# Designing a nanobody against GrlR

The target was GrlR, a type III secretion system negative regulator from an unclassified Pseudomonas: MSTEKQTVSKIEQSHRGSGSSTITVVTDGHSEGFHANYFSGDRFYIHMEVNSVELRIQYGKRLSDGLNELPAGSFGLEYKSPAGADFDNVTGGTISVTVTGGTFKGELKNVTVTGSGGTATFYGKYDMTV

The starting nanobody, numbered sequentially rather than by an antibody scheme, was: EVQLVESGGGQVETGGSLRLSCQASGSTFSTYDMAWFRQRPGKEREFVATIFYSGRGTTYGSSVKGRFTISRDNAKSTVYLQMNSLKPEDTAVYYCYAPNRDGSSWGQGTQVTVSS

Computed backbone of the complex, before any changes:
């Protein structure tokens, strides 16, 4: 019972990760850095956050060990900008994610996403260890 | 922690339709992105569809795009999968998946069987 209860808690908390991001977001000709300080995820999704700004990715598959290449149309991405605008319709680009043990190293390669705020373009890297 | 219960599975002929539901309880549903996965006999779980907690931003697996529609009703704490033009290869256990910033949960699954 104790071990089973502790295992369940650890599984729920093991989605919380630590990491860093150096992602550039371009909207209407302006670029900003997205440097997350909160990470959560597993082989199916990642949630990255700093203050009220969120970048969430649903990979659209269970990521395999090693390199995963995800073209536009195969994954979902939602970005909540500092101004509160939502970008949630991926229209172009690629995400690659390399999985090694509990470490997820991602790269966004000219990912374009449309939404209520127009079009945002994303490029850069993140890593998360759970 | 969110608990998820799927329903609406059953047997249907090729070309038929089914609507699956996933009822969430025990936590604030509106903070969760929601997804459907399925597991065909002898295969790993595969992605079917996802919808962000805003109710917008949907993505579909290539084998179901154009035939399946995911939607959600936050007032009822429920996510739906409308499955049209069903094929035998859609036979699987369908699972609801709910991630948010704090963690994720899976439902127990509902069986869909599509006969020739």
């Amino acid at each position: 019972m104790s071990t089973e209860k502790q295992t369940v808690s650890k599984i729920e908390q093991s989605h919380r990760g630590s990491g860093s991001s150096t992602i550039t977001v371009v909207t209407d000709g302006h670029s900003e850095g997205f440097h997350a300080n909160y990470f959560s995820g597993d082989r199916f999704y990642i949630h990255m956050e700093v203050n009220s700004v969120e970048l969430r990715i649903q990979y659209g598959k269970r990521l395999s060990d090693g390199l995963n290449e995800l073209p536009a149309g195969s994954f979902g991405l939602e970005y909540k900008s500092p101004a509160g605008a939502d970008f949630d319709n991926v229209t172009g680009g690629t995400i690659s994610v390399t999985v090694t043990g509990g470490t997820f190293k991602g790269e966004l390669k000219n990912v374009t996403v449309t939404g209520s705020g127009g079009t945002a373009t994303f490029y850069g890297k993140y890593d998360m260890t759970v | 922690e969110v608990q998820l219960v799927e329903s609406g599975g059953g047997q249907v002929e090729t070309g038929g339709s089914l609507r699956l539901s996933c009822q969430a309880s025990g936590s604030t549903f509106s903070t969760y992105d929601m997804a459907w996965f399925r597991q065909r006999p002898g295969k790993e779980r595969e992605f079917v569809a996802t919808i962000f907690y805003s109710g917008r931003g949907t993505t579909y697996g290539s084998s179901v795009k154009g035939r399946f529609t995911i939607s959600r009703d936050n007032a009822k704490s429920t996510v739906y999968l409308q499955m049209n033009s069903l094929k035998p290869e859609d036979t699987a256990v369908y699972y609801c998946y709910a991630p948010n910033r704090d963690g994720s949960s899976w439902g127990q699954g509902t069986q869909v069987t599509v006969s020739s």

All structures and binding outcomes here were predicted by computer, and none was measured in an experiment.

## CDR2 and its neighbouring loops

The first design combined D33E, S54A and R101L, and was predicted to bind far worse. In the parent sequence, Asp33 formed a salt bridge with target Arg56, and Ser54 only grazed the target. Binder Arg101 paired with target Glu49, lay against Tyr38 and His47, and made backbone hydrogen bonds to Tyr38 and Ser40. Leucine cannot form that ion pair, but the variant had no reliable pose and no single swap could be blamed.

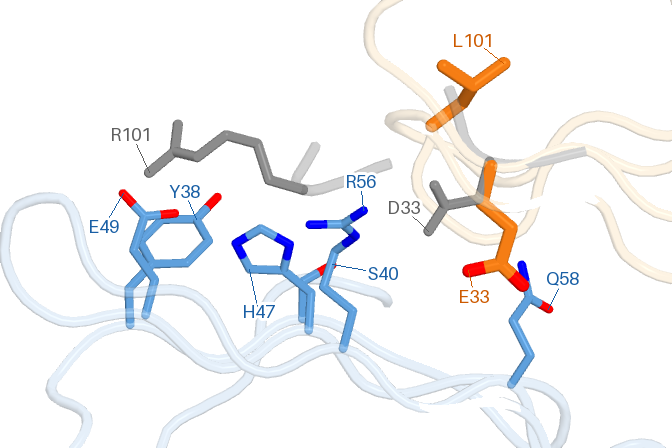
R101L and D33E overlaid on the parent's pose near target Glu49 and Arg56, with old side chains gray, new ones orange and target residues blue. Only one of the repeated predictions is pictured each time, with dashes for its possible hydrogen bonds; the description keeps to bonds found in a majority of the models.

M34L, Y53R and R56T together gave a predicted gain. Binder Tyr53 had hydrogen-bonded to target Glu54 and Arg56; the new arginine bonded to target Tyr45 and rested against target Arg56 despite their like charges. At binder position 56, threonine traded salt bridges with target Asp86 and Asp88 for a hydrogen bond to Asp88. Leu34, like methionine, only brushed target Gln58. The credit could not be divided, and all three swaps entered the parent sequence.

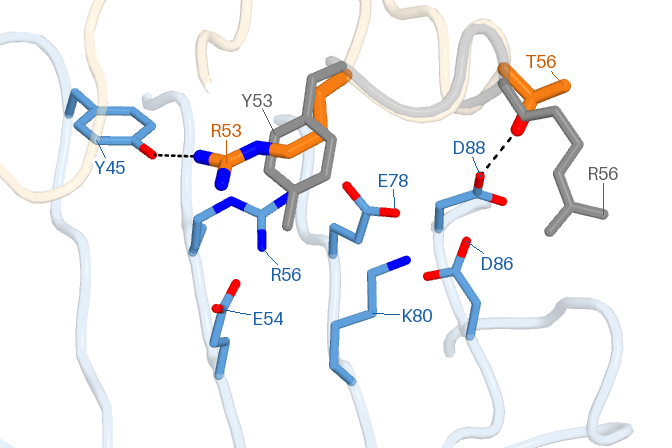
Y53R and R56T with target Tyr45, Glu54, Arg56, Asp86 and Asp88.

With F52W, R53S and N100D, predicted binding was much weaker. Binder Phe52 had covered target Gln58, Gly76, Leu77 and Glu78, while Asn100 made little contact. Serine is probably too short to replace Arg53's bond to target Tyr45, but the variant could not be placed with confidence, leaving the cause open.

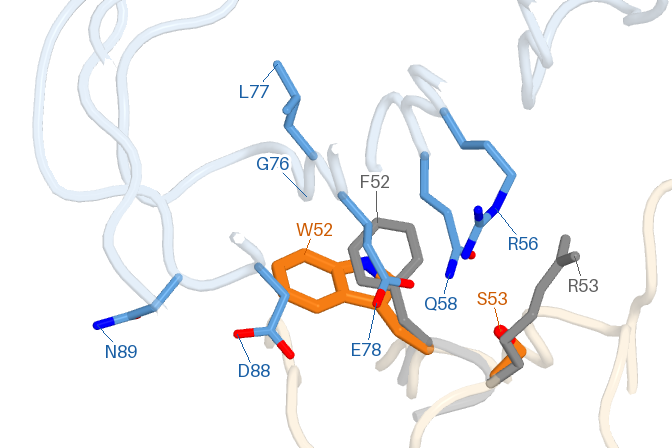
F52W and R53S overlaid on the parent's pose beside target Arg56, Gln58 and Gly76 to Glu78.

The reversion R53Y alone caused a large predicted loss. Arg53's contacts with target Tyr45 and Arg56 gave way to no dependable pose. Tyrosine had been accommodated here in the starting design, so its fit apparently depended on the residues at binder positions 34 or 56.

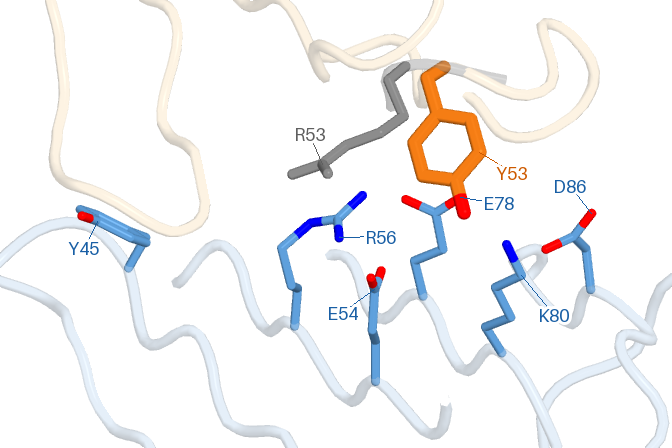
R53Y near target Tyr45, Glu54 and Arg56.

F52W by itself was predicted to bind worse. Tryptophan kept phenylalanine's contacts and also reached target Asp88, but binder Phe37 lost target Lys61 and binder Thr59 lost target Phe75. The larger ring may have shifted the nanobody, gaining contact locally at a cost elsewhere.

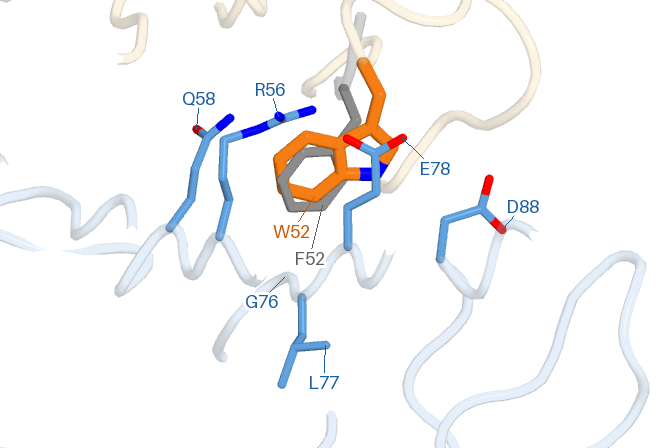
F52W with target Gln58, Gly76, Leu77, Glu78 and Asp88.

## Around the target's Asp42 and Asp88

The predicted effect of S104D in CDR3 was strongly negative. Serine had hydrogen-bonded to target Gln13 and the backbone of Ser14. Aspartate bonded to target His15 instead, but sat close to target Asp42. Repulsion between the two carboxylates was a plausible cause.

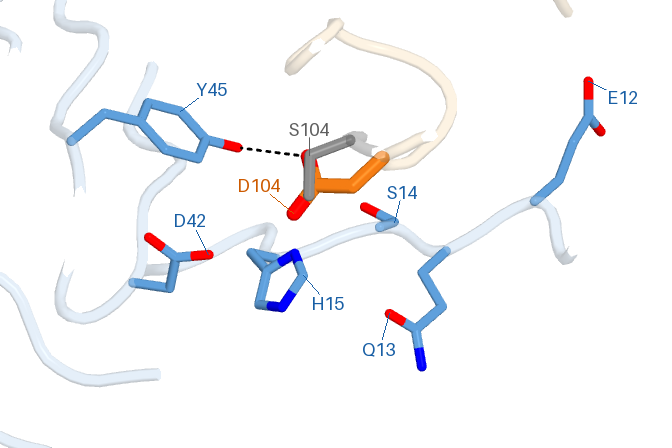
S104D near target Gln13, Ser14, His15 and Asp42.

A design carrying L34M, S54G and R101K was less likely to bind, by the model. Lysine reproduced Arg101's contacts, including the salt bridge to target Glu49, and position 34 still only skimmed target Gln58. Glycine lost Ser54's hydrogen bond to target Asp88. That missing hydroxyl may have mattered, although none of the swaps was tested alone.

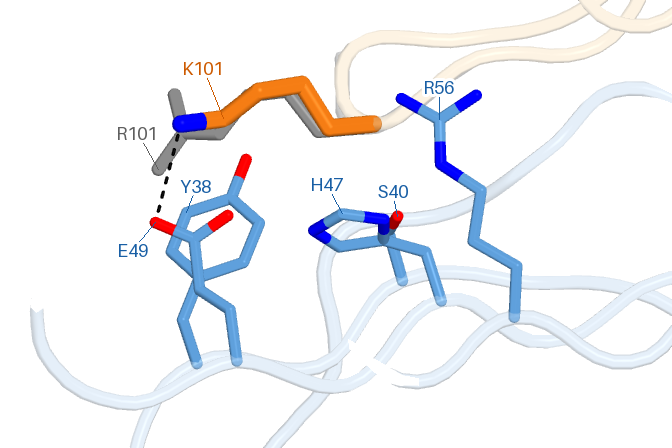
R101K with target Tyr38, Ser40, His47 and Glu49.

G57I in CDR2 made predicted binding much weaker. Glycine had scarcely met target Asp88, whereas isoleucine pressed against Asp88 and Asn89. Meanwhile binder Thr56 lost its bond to target Asp88, and Thr59 came off target Phe75. A branched, nonpolar side chain probably crowded this polar spot.

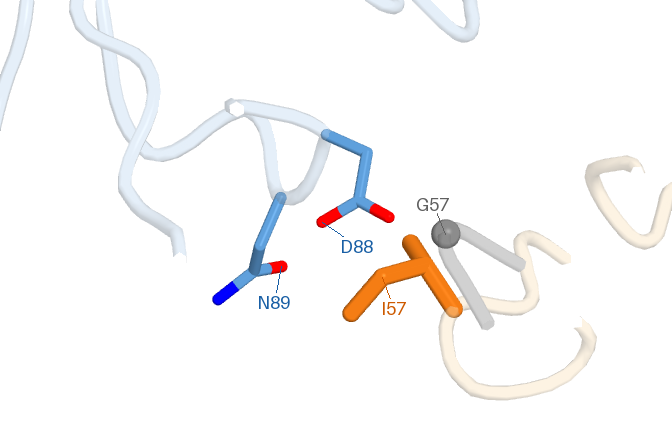
G57I beside target Asp88 and Asn89.

## Around the target's Tyr45

R53I brought a large predicted loss. Isoleucine gave up arginine's bond to target Tyr45 and its contact with target Arg56, retaining only a glancing touch on target Glu78. Binder Phe52 and Thr59 also lost their contacts with target Gln58 and Phe75, respectively. Taken with the tyrosine result, this suggested that the site suited a long, flexible hydrogen-bond donor.

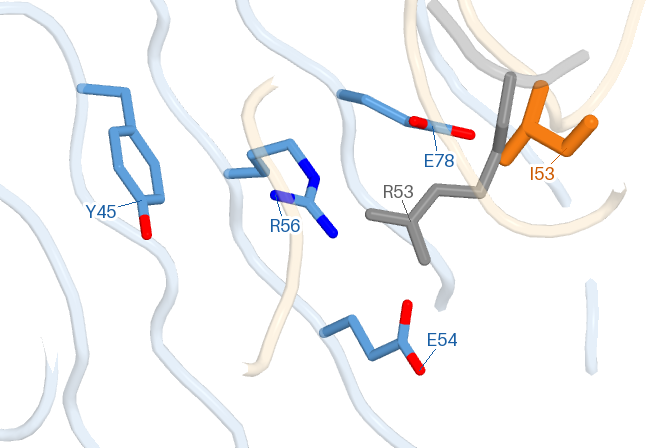
R53I near target Tyr45, Arg56 and Glu78.

The D33P design was predicted to bind far worse. In this parent sequence, the CDR1 aspartate both hydrogen-bonded to target Tyr45 and formed a salt bridge with target Arg56. Proline merely leaned on that arginine. Binder Arg53 gained a salt bridge to target Glu78, which apparently could not make up for the missing carboxylate or the stiffer backbone.

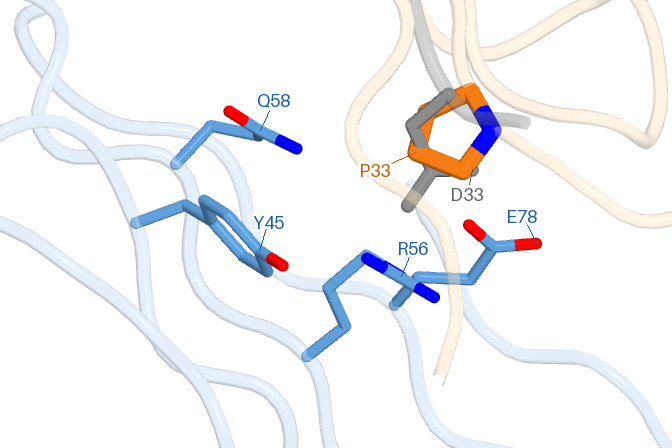
D33P with target Tyr45, Arg56 and Glu78.

For P99V in CDR3, the predicted effect was positive. Valine sat against target Tyr45 just as proline had, so the contacts did not explain the gain. Freeing the backbone from the proline ring may have helped the loop settle. Val99 joined the parent sequence.

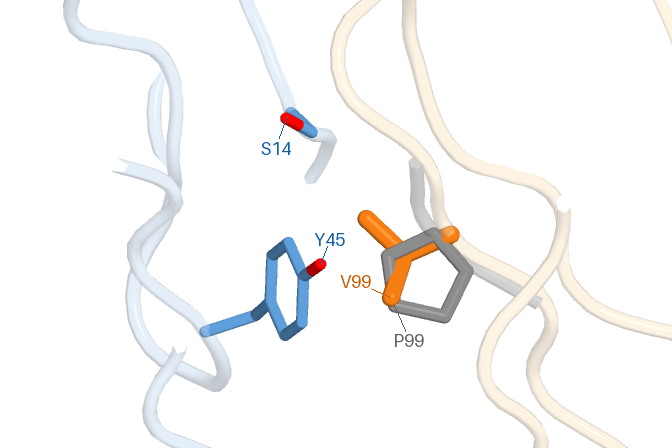
P99V near target Tyr45 and Ser14.

Combining R53Y, N100R and R101T left the nanobody much less likely to bind, by the model, and no credible pose emerged. Asn100 had been peripheral, but the swaps removed both the arginine bonded to target Tyr45 and the one paired with target Glu49. R53Y had already caused a large predicted loss alone, so little could be learned about the other two.

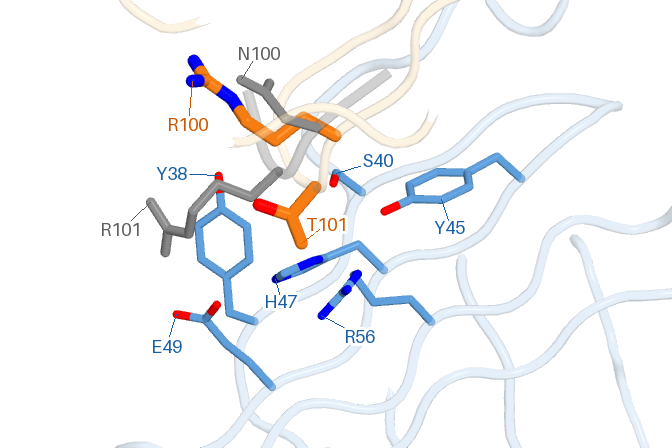
R101T and N100R overlaid on the parent's pose near target Tyr38, Tyr45, His47 and Glu49.

## The target's Gln58 strand and Phe44

T50L in CDR2 was predicted to bind better. Threonine had rested on target Gln58, and leucine extended that contact to target Gly76. The backbone of binder Leu34 gained a hydrogen bond to target Gln58, and binder Thr59 gained one to the backbone of target Phe75. Leucine probably filled the space over the glycine, which has no side chain, and seated its neighbours better. This became the parent sequence.

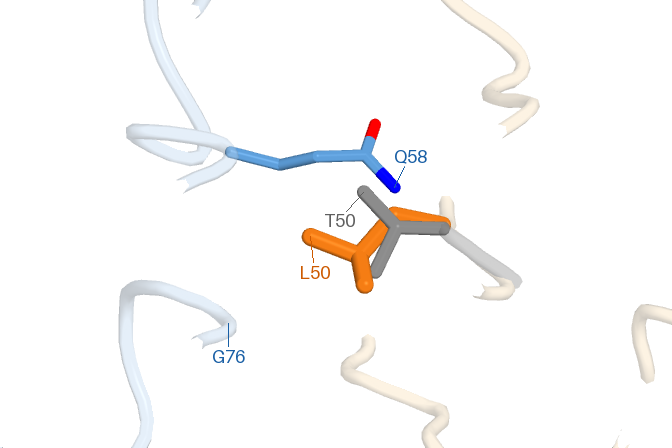
T50L with target Gln58 and Gly76.

D33Q, L50T and F52W together produced a large predicted loss. Gln33 touched target Gln58 but lost aspartate's bonds to target Tyr45 and Arg56. Thr50 hardly reached the target, and Trp52 exchanged target Gln58 for Asp88. The backbone bonds from binder Leu34 and Ile51 to target Gln58 also disappeared. Threonine and tryptophan had each been disfavoured separately, so glutamine's share was unknown.

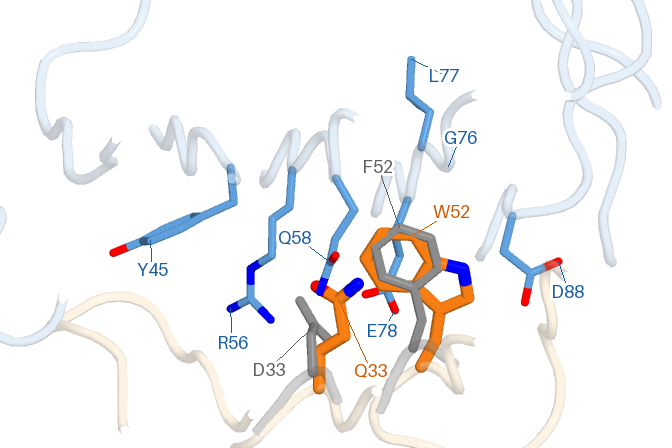
F52W and D33Q near target Tyr45, Arg56, Gln58 and Asp88.

Predicted binding was far weaker with D33E, L50N and R101I, and the pose was uncertain. Glutamate lengthened the acid paired with target Arg56, asparagine put a polar group where leucine had covered target Gly76, and isoleucine removed the charge facing target Glu49. Any of these could have contributed.

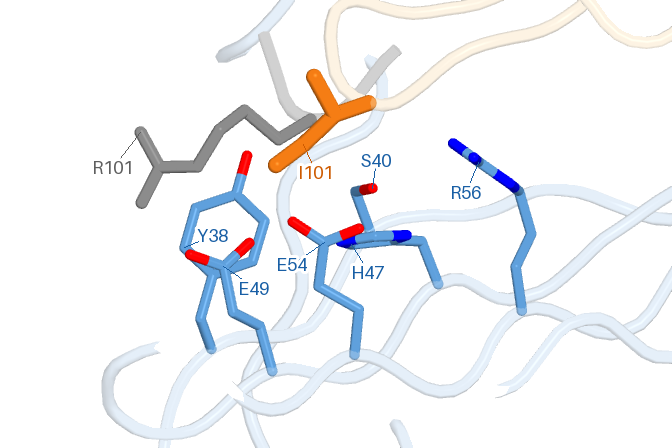
R101I near target Tyr38, Ser40, His47 and Glu49.

The effect of Y97I in CDR3 was predicted to be strongly negative, with no trustworthy pose. Tyrosine had hydrogen-bonded to target Asp42 while lying against target Phe44. Isoleucine has neither the hydroxyl nor the flat ring, and probably could not serve both partners.

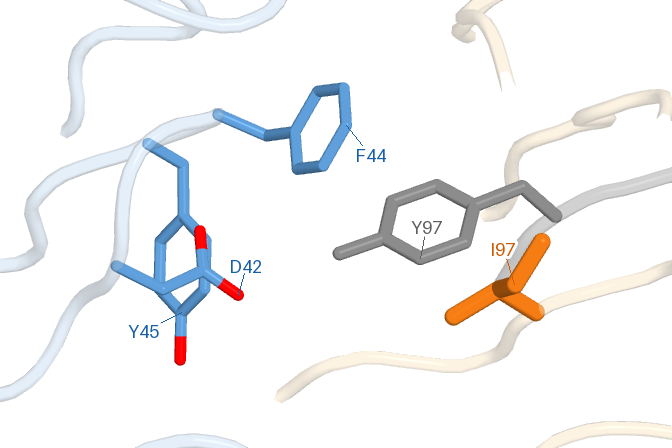
Y97I beside target Asp42, Phe44 and Tyr45.

## The whole interface

The best design carried M34L, T50L, Y53R, R56T and P99V. It was predicted to bind far better than the starting nanobody, with a confidently modelled interface: EVQLVESGGGQVETGGSLRLSCQASGSTFSTYDLAWFRQRPGKEREFVALIFRSGTGTTYGSSVKGRFTISRDNAKSTVYLQMNSLKPEDTAVYYCYAVNRDGSSWGQGTQVTVSS

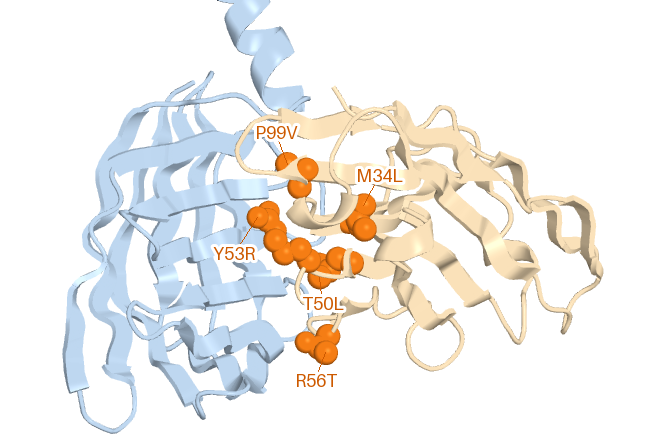
The final complex, with the target pale blue, the binder pale orange and side chains that differ from the start as orange spheres.

The predictions favoured close but moderately sized nonpolar cover over target Gln58 and Gly76 to Glu78, with leucine at binder position 50 and phenylalanine at 52. Around target Tyr45 and Arg56, they favoured an acid at binder position 33, arginine at 53 and valine at 99. Target Asp42 and Phe44 suited the hydroxyl and ring of binder Tyr97, with framework Phe37 and Trp106 also lying against that phenylalanine.

At target Asp88, the best model used small polar residues from the binder: Ser54, Thr56 and the backbone of Gly57. It also kept binder Arg101 opposite target Glu49, although that position was never varied alone.

The predictions argued against extra bulk at binder positions 52 and 57, an acid at 104, proline at 33, isoleucine at 97, and tyrosine or isoleucine at 53 once the neighbouring swaps were in place. New contacts tended to be favoured when they left the surrounding hydrogen bonds and packing intact.